# A minibinder for a Synechococcus DUF3368 protein

The target is a DUF3368 domain-containing protein from an unclassified Synechococcus, and the sequence used may be a single domain of it. Its binding site combines helix, loop and strand segments.

Target sequence: MPVMIDYDKLHGKLSMSKLLSIEPAPLRKLLKAGLRRGASPQELNVVIVDQFKWSPDSEEARRLLGHLKDIGWLVFEQERWKTHF

Starting binder, 92 residues: SLAAQEIRRGRALAAEVAKVLREDRAPERFLRRLARILQRFIRRVLRASDGSRRGLQRLYQRFERDLDKLFRDWQKAAERQAAREEGLAANN

The two are predicted to dock like this:
């Protein structure tokens, strides 16, 4: 079953409660990877391939990361993706 | 009761947070702080005078904000540790 993202539910301010309950599970794992010290682009690509079964170059991956960046849930700083509350 | 439901919800959320902290080997002080945050939430729920749905929701939201701050403090500690390790590697 392909990973399906309901983009209409990805809005507002992120919280730990929202992160831990957000659907689908691959998205939770992606956001968890950006906790603590964040995730390098390579580490994030591993999550994309392993959890979503997408190529890191896919339009699906680009759309998701672009959306998460646009709403402020992921930020790129010091060469790492960080999950931002 | 509504209070019992909120306490169960808070315990479940705290358990999930503890799982994340342990998976990333957070220093034990963060797990102890998590326990204190949960205990404070439970005390506040048990002391809530009218036990109204809105009042309990406000207590739960405060609990969530305390958890968010715990995570931000943990992220800062991890960033400081990574910076120290990078400094040691640069001296090699």
């Amino acid at each position: 079953m392909p990973v399906m993202i309901d983009y209409d539910k990805l809005h507002g301010k992120l919280s730990m409660s929202k992160l831990l309950s957000i659907e689908p599970a691959p998205l939770r794992k992606l956001l968890k990877a950006g906790l603590r010290r964040g995730a390098s682009p390579q580490e994030l690509n591993v999550v994309i391939v392993d959890q979503f079964k997408w190529s890191p170059d896919s339009e699906e991956a680009r759309r998701l990361l672009g959306h998460l960046k646009d709403i402020g849930w992921l930020v790129f700083e010091q060469e790492r993706w960080k999950t931002h509350f | 009761s509504l209070a019992a439901q909120e306490i169960r919800r808070g315990r479940a959320l705290a358990a999930e947070v503890a799982k994340v902290l342990r998976e990333d080997r957070a220093p034990e002080r963060f797990l102890r702080r998590l326990a204190r945050i949960l205990q404070r939430f439970i005390r506040r729920v048990l002391r809530a005078s009218d036990g109204s749905r809105r009042g309990l929701q406000r207590l739960y939201q405060r609990f969530e904000r305390d958890l968010d701050k715990l995570f931000r403090d943990w992220q800062k500690a991890a960033e400081r540790q990574a910076a120290r390790e990078e400094g040691l590697a640069a001296n090699n």

The binder's third helix runs past target Ser15, Met16, Ser17, Leu35 and Arg36 and the stretch from Lys82 to Phe85. Its first helix also reaches target Ser17 and Arg36.

All structures and binding outcomes here are model predictions, and experiments might show something different. Each candidate makes one or more swaps in the incumbent, the best design so far, and is compared with it.

## Ser49Gly

With Ser49Gly in place, the binder is predicted to bind about as before. This loop position has no lasting contact with the target as either serine or glycine. Elsewhere, binder Gln75 loses its hydrogen bond to the backbone of target Thr83, at no evident cost. The starting design remains the incumbent.

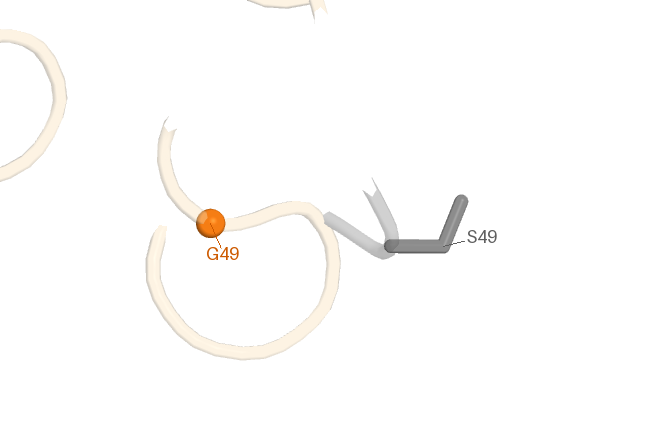
Ser49Gly, with the old binder laid onto the new pose, the old side chain gray and the new one orange; target residues, blue in close-ups, are too distant to appear. These views use one predicted model apiece and draw its polar contacts as dashes; the text goes by what most predictions agree on, which may be fewer bonds.

## Asp24Leu

The computed binding call for Asp24Leu is a large gain. On the first helix, the aspartate rests against target Arg36, whereas leucine meets target Leu35. Binder Arg72 also comes to lie against target Phe85. Pairing nonpolar side chains plausibly helps by burying surface without stripping water from a carboxylate. This candidate becomes the incumbent.

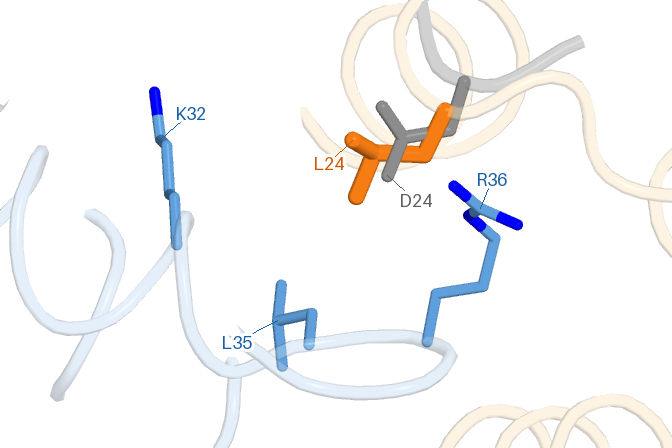
Asp24Leu beside target Lys32, Leu35 and Arg36.

## Asp68Val/Glu79Tyr

Asp68Val/Glu79Tyr is flagged in prediction as probably far looser than the incumbent. Binder Asp68 normally sits against target Ser15 and hydrogen-bonds to the Met16 backbone, while binder Glu79 forms a salt bridge with target Lys82 near the like-charged Glu77. With both carboxylates gone, the binder cannot be placed reliably. Neither swap can be blamed alone, and both are dropped.

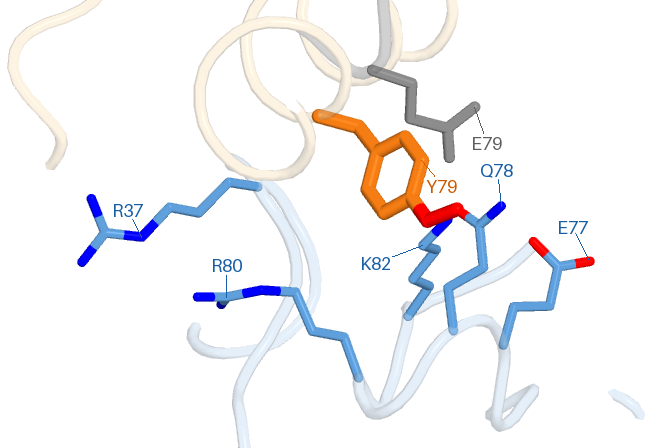
Glu79Tyr with target Arg37, Glu77 and Lys82 among its neighbours.

## Asp68Tyr

Against this target, Asp68Tyr is predicted to make a far worse binder than the incumbent. Again no trustworthy bound arrangement emerges, so changing position 68 is enough to cause trouble. A bulky ring presumably cannot reproduce the short carboxylate's approach to the backbone of target Met16. Aspartate stays.

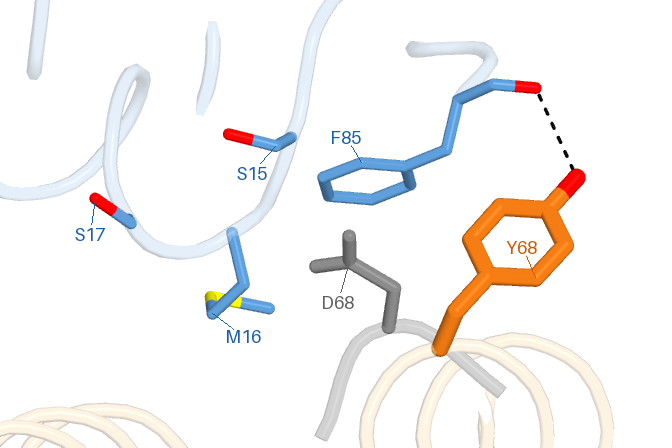
Asp68Tyr beside target Ser15, Met16, Ser17 and Phe85.

## Leu67Ile/Trp74Phe

Introduced into this binder, Leu67Ile/Trp74Phe is a large improvement in predicted binding. Both positions lie on the third helix. Leu67 has no persistent target contact, but isoleucine, which branches closer to the backbone, reaches target Met16. Phe74 keeps the tryptophan's contact with target Arg36 using a smaller ring. The added nonpolar packing is a reasonable explanation, although the swaps' contributions cannot be separated. Both join Leu24 in the new incumbent.

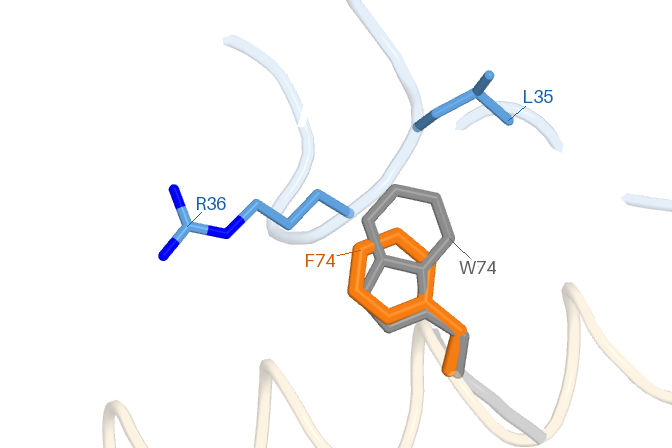
Trp74Phe next to target Leu35 and Arg36.

## Glu86Gln

Once Glu86Gln is made, the binder is expected to hold the target much as before. Neither side chain, late in the third helix, engages the target steadily, which probably explains why the charge matters little. The incumbent stands.

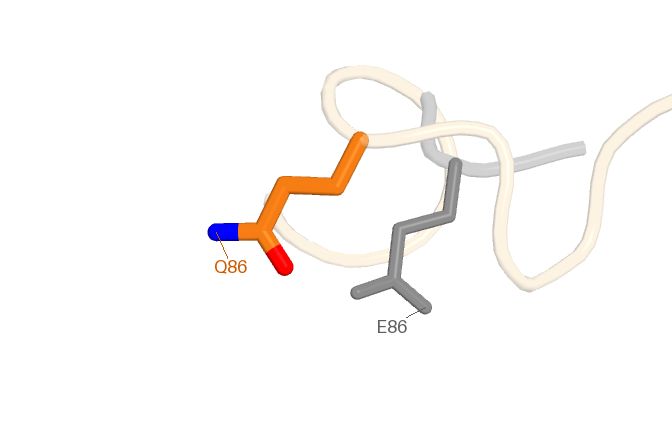
Glu86Gln, with no target residue near enough to be drawn.

## Glu85Leu

The modelled binding call for Glu85Leu is essentially no change. In the incumbent, binder Glu85 forms a salt bridge with target Arg37, and leucine gives it up without a replacement. Salt bridges often contribute little when water can solvate both partners, which may be the case here. The swap is not kept.

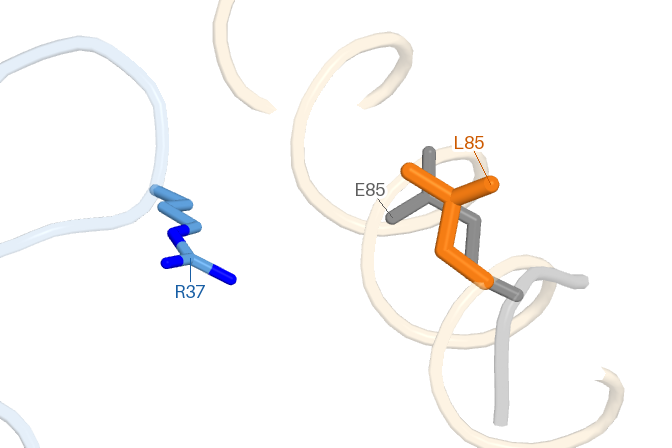
Glu85Leu near target Arg37.

## Asp68Gln/Ala78Tyr

Prediction flags Asp68Gln/Ala78Tyr as probably much looser than the incumbent. Glutamine puts a longer, neutral side chain where aspartate meets target Ser15 and Met16, and tyrosine adds bulk where alanine fits against target Arg36. Either could disturb the fit, but the modelled complex is too uncertain to show how. Both are discarded.

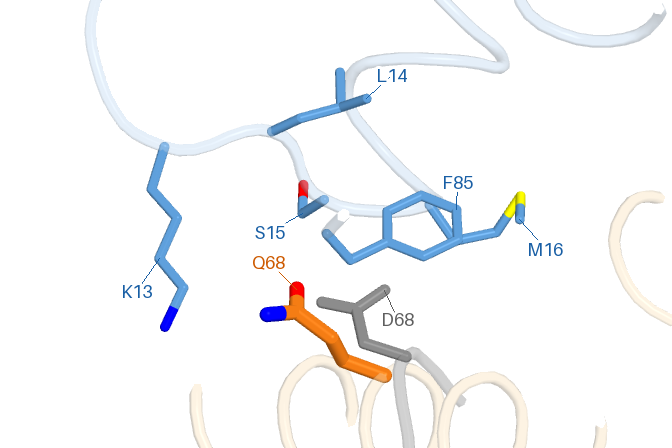
Asp68Gln with target Lys13 through Met16 and Phe85.

## Asp68Glu/Arg72Met

For this target, Asp68Glu/Arg72Met is computed to be a much poorer binder than the incumbent. Glu68 keeps the charge and the hydrogen bond to the target Met16 backbone, but lies against target Phe85 instead of Ser15. Met72 loses the arginine's contact with that phenylalanine.

Binder Phe71 also leaves target Phe85, and packing around target Ser17 thins. New contacts, including a salt bridge from binder Glu23 to target Lys32, do not compensate. Side-chain length at 68 may matter as well as charge, though Arg72Met could share the blame. The incumbent is unchanged.

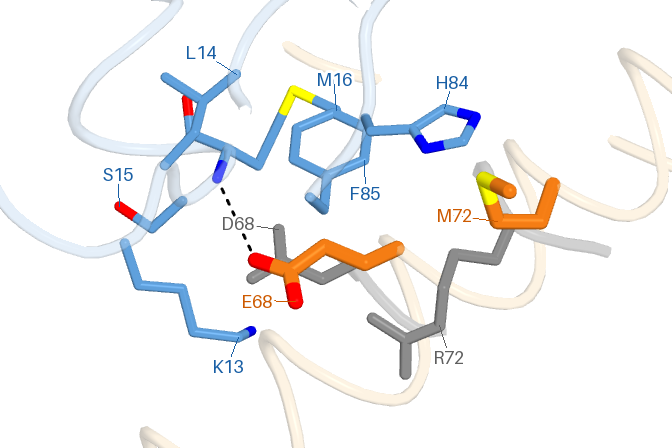
Asp68Glu/Arg72Met with target Ser15, Met16, His84 and Phe85.

## Gln75Trp/Gln81Met

In this binder, Gln75Trp/Gln81Met is a major setback for predicted binding. The incumbent's Gln75 hydrogen-bonds to the backbone of target Gly34, whereas tryptophan presses against target Leu35 and Phe85. Met81 loses the glutamine's faint contact with target Arg37.

The whole binder shifts. Its Asp68 gains hydrogen bonds, but Ile67 leaves target Met16 and Glu64 loses its hydrogen bond to target Ser17. The large ring may gain its packing at the expense of the wider fit. Neither swap is kept.

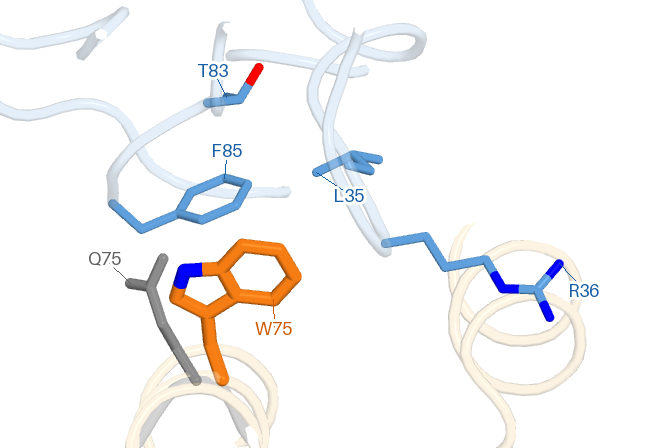
Gln75Trp, with the old binder laid onto the new pose, beside target Leu35, Arg36, Thr83 and Phe85.

## Glu16Gly/Leu24Asp

Once it carries Glu16Gly/Leu24Asp, the binder is predicted to bind more loosely. The incumbent's Leu24 contacts target Leu35 and Arg36, and aspartate retains only Arg36. Binder position 16 just grazes target Leu20 either way. The loss agrees with the earlier preference for Leu24, although glycine may also destabilize the first helix. A new contact between binder Val17 and target Met16 does not rescue the candidate, which is dropped.

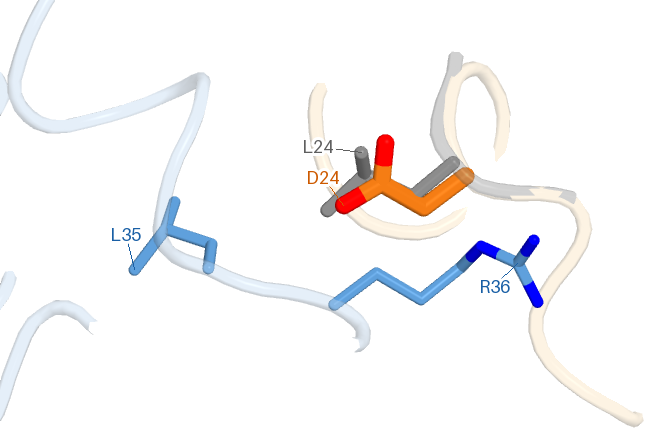
Leu24Asp beside target Leu35 and Arg36.

## Leu13Val/Glu64Asn

The predicted binding call for Leu13Val/Glu64Asn is a loss. Binder Leu13 and Glu64 converge on target Ser17 from the first and third helices, with the glutamate supplying a hydrogen bond. Both replacements are shorter: Val13 only brushes target Leu20, and Asn64 scarcely reaches Ser17. Uncovering that serine is a likely cause. The incumbent stays.

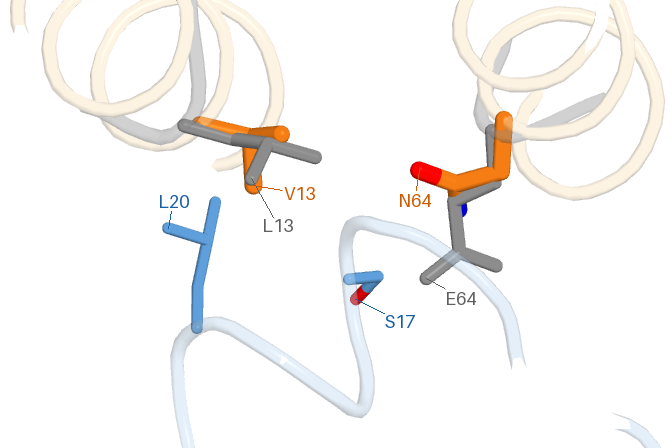
Leu13Val/Glu64Asn with target Ser17 and Leu20.

## Val20Arg/Phe74Gln

Val20Arg/Phe74Gln is flagged as probably far looser than the incumbent in modelled binding. Binder Val20 lightly touches target Met16, Leu20, Lys32 and Leu35, a largely nonpolar patch with a positive charge that seems ill suited to arginine. Glutamine at 74 removes the ring lying against target Arg36. No dependable placement of the binder emerges to distinguish these explanations, and both swaps are dropped.

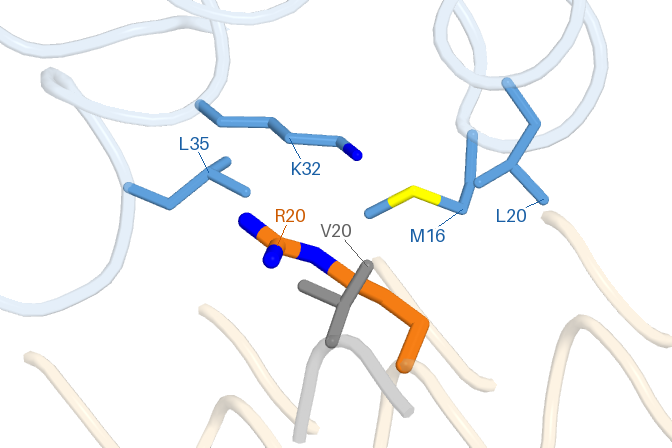
Val20Arg among target Met16, Leu20, Lys32 and Leu35.

## Asp68Leu

Against the target, Asp68Leu is expected to be a far weaker binder than the incumbent. Leucine resembles aspartate in shape, but its side chain cannot hydrogen-bond. It touches target Phe85, giving up Ser15 and the bond to the Met16 backbone. Nearby, binder Arg72 gains a hydrogen bond to the target Phe85 backbone but approaches the like-charged target Lys13. Nonpolar packing appears to be no substitute for the polar contact at 68, and aspartate is retained.

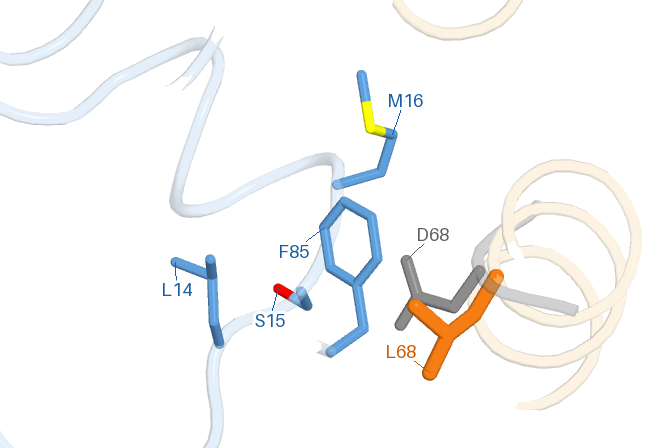
Asp68Leu beside target Leu14, Ser15, Met16 and Phe85.

## Phe71Met/Phe74Met

Introduced together, Phe71Met/Phe74Met improves predicted binding. The methionines keep the rings' partners: target Met16, Leu35 and Phe85 for position 71, and target Arg36 for position 74. The new contacts arise elsewhere, as binder Val20 settles against target Met16 and the backbones of binder Leu24 and Arg25 hydrogen-bond to Arg36. Flexible, slimmer side chains may let the first helix seat more closely, though neither swap is tested alone. This candidate becomes the incumbent.

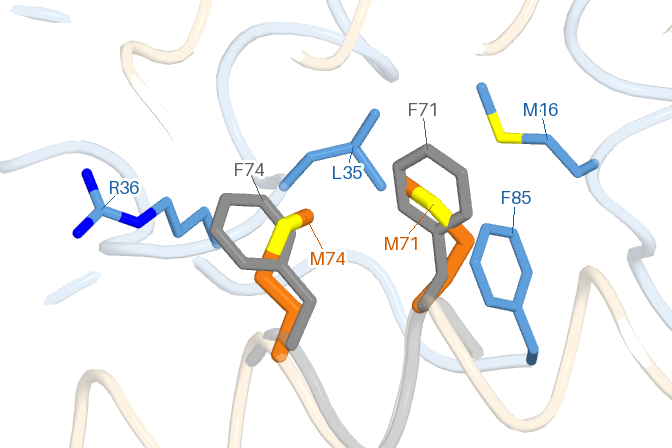
Phe71Met/Phe74Met with target Met16, Leu35, Arg36 and Phe85.

## Leu24Tyr/Met71Glu

With Leu24Tyr/Met71Glu in place, the binder is predicted to bind far more loosely. Tyr24 lies against target Lys32 and Ala33 instead of Leu35 and Arg36, though its backbone still bonds to Arg36. Glu71 keeps the methionine's neighbours and adds a hydrogen bond to the target Arg36 backbone, but burying a charge among nonpolar groups is probably costly. The contacts just gained by binder Val20 and Arg25 also disappear. Either swap may be responsible, and neither is kept.

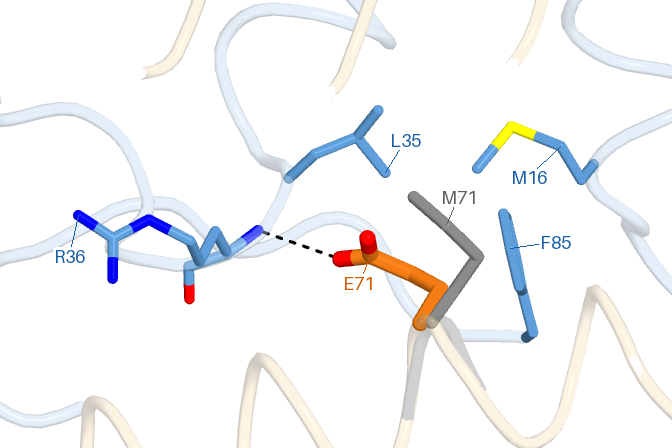
Met71Glu among target Met16, Leu35, Arg36 and Phe85.

## Glu23Asp/Glu79Gln

The computed binding call for Glu23Asp/Glu79Gln is no appreciable change. Shortening binder Glu23 removes only a marginal contact with target Lys32. Gln79 gives up the salt bridge to target Lys82 but also escapes the like charge of target Glu77, so the effects may cancel. The incumbent is retained.

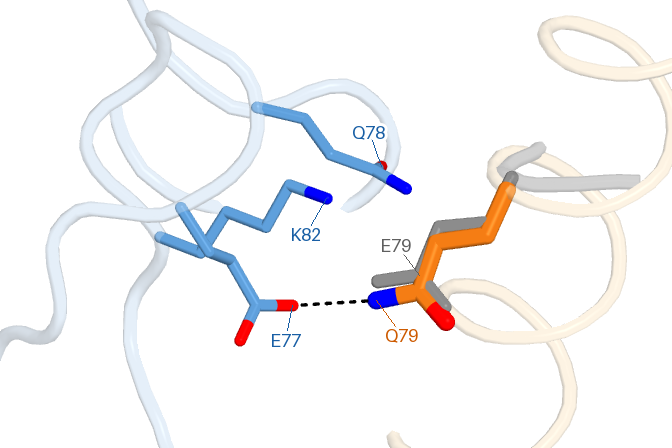
Glu79Gln near target Glu77, Gln78 and Lys82.

## Leu13Met/Glu64Leu

Prediction flags Leu13Met/Glu64Leu as probably indistinguishable from the incumbent. Both new side chains still rest against target Ser17, although the hydrogen bond from binder position 64 is gone. Set beside Leu13Val/Glu64Asn, this suggests that covering the serine matters more than bonding to it. The swaps are not carried forward.

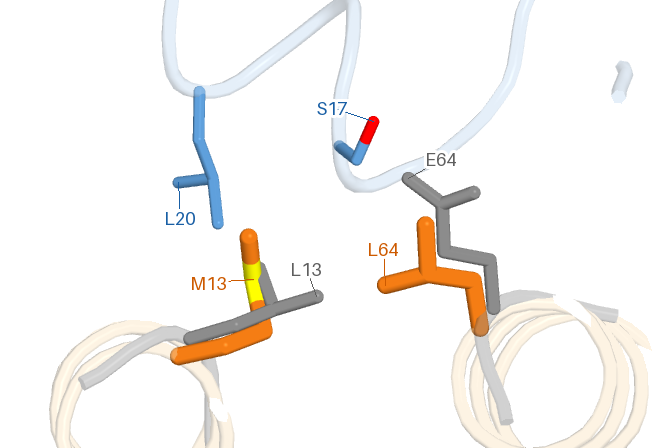
Leu13Met/Glu64Leu with target Ser17 and Leu20.

## Leu24Val/Glu64Tyr

For this target, Leu24Val/Glu64Tyr is modelled as a worse binder than the incumbent. Val24 keeps its packing and backbone hydrogen bond with target Arg36 but falls short of Leu35. Tyr64 covers target Ser17 without a hydrogen bond. Since that bond seems dispensable in Leu13Met/Glu64Leu, the missing Leu35 contact is the likelier cause, though the tyrosine's bulk cannot be excluded. The incumbent stands.

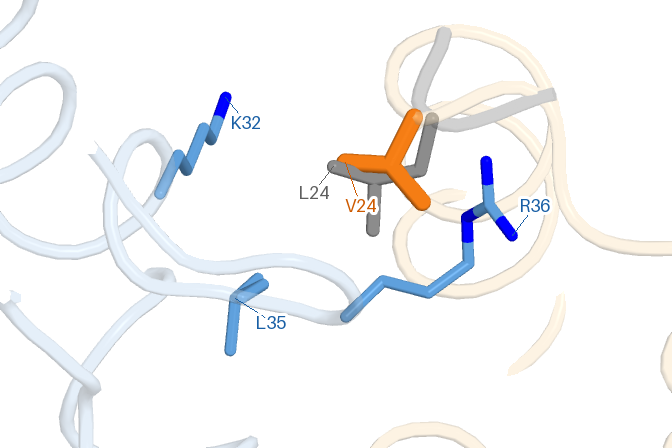
Leu24Val beside target Lys32, Leu35 and Arg36.

## Asp24Leu/Leu67Ile/Phe71Met/Trp74Met: what the target favors

The best design carries Asp24Leu/Leu67Ile/Phe71Met/Trp74Met, with position 74 passing through phenylalanine on the way. It is predicted to bind far better than the start, and its interface is modelled with confidence.

Best design: SLAAQEIRRGRALAAEVAKVLRELRAPERFLRRLARILQRFIRRVLRASDGSRRGLQRLYQRFERDIDKLMRDMQKAAERQAAREEGLAANN

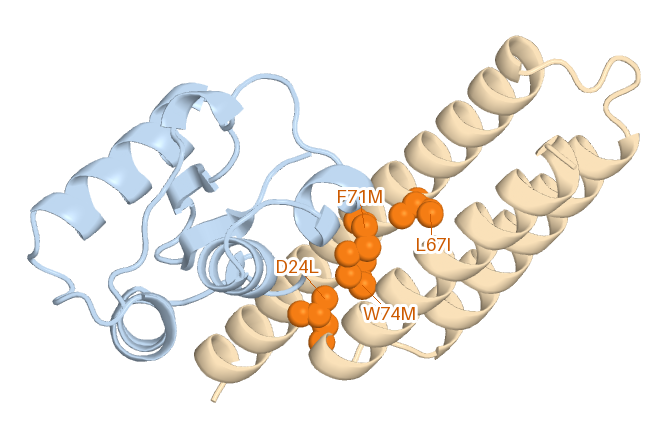
The whole complex, with the target pale blue, the binder pale orange and the side chains that differ from the start as orange spheres.

The predictions favor a nonpolar centre over target Met16, Leu35 and Phe85, built from binder Val20, Leu24, Ile67 and Met71. At 24, leucine is the only residue tried that packs against Leu35. Methionines at 71 and 74, taken as a pair, are preferred to phenylalanines. Target Arg36 is held by packing from binder Leu24, Met74 and Ala78, and by hydrogen bonds to the binder backbone at 24 and 25.

Beside this centre, the predictions favor aspartate at binder position 68, bonded to the target Met16 backbone; every candidate that replaces it fares far worse. Binder positions 13 and 64 appear to need enough reach to cover target Ser17, while 23, 49, 79, 85 and 86 tolerate the swaps tried.

The clearest thing to avoid is replacing Asp68. More tentatively, because the evidence comes from paired swaps, the predictions also disfavor charge at binder positions 20 and 71, shortening 13 and 64 together, and a bulky ring at 75.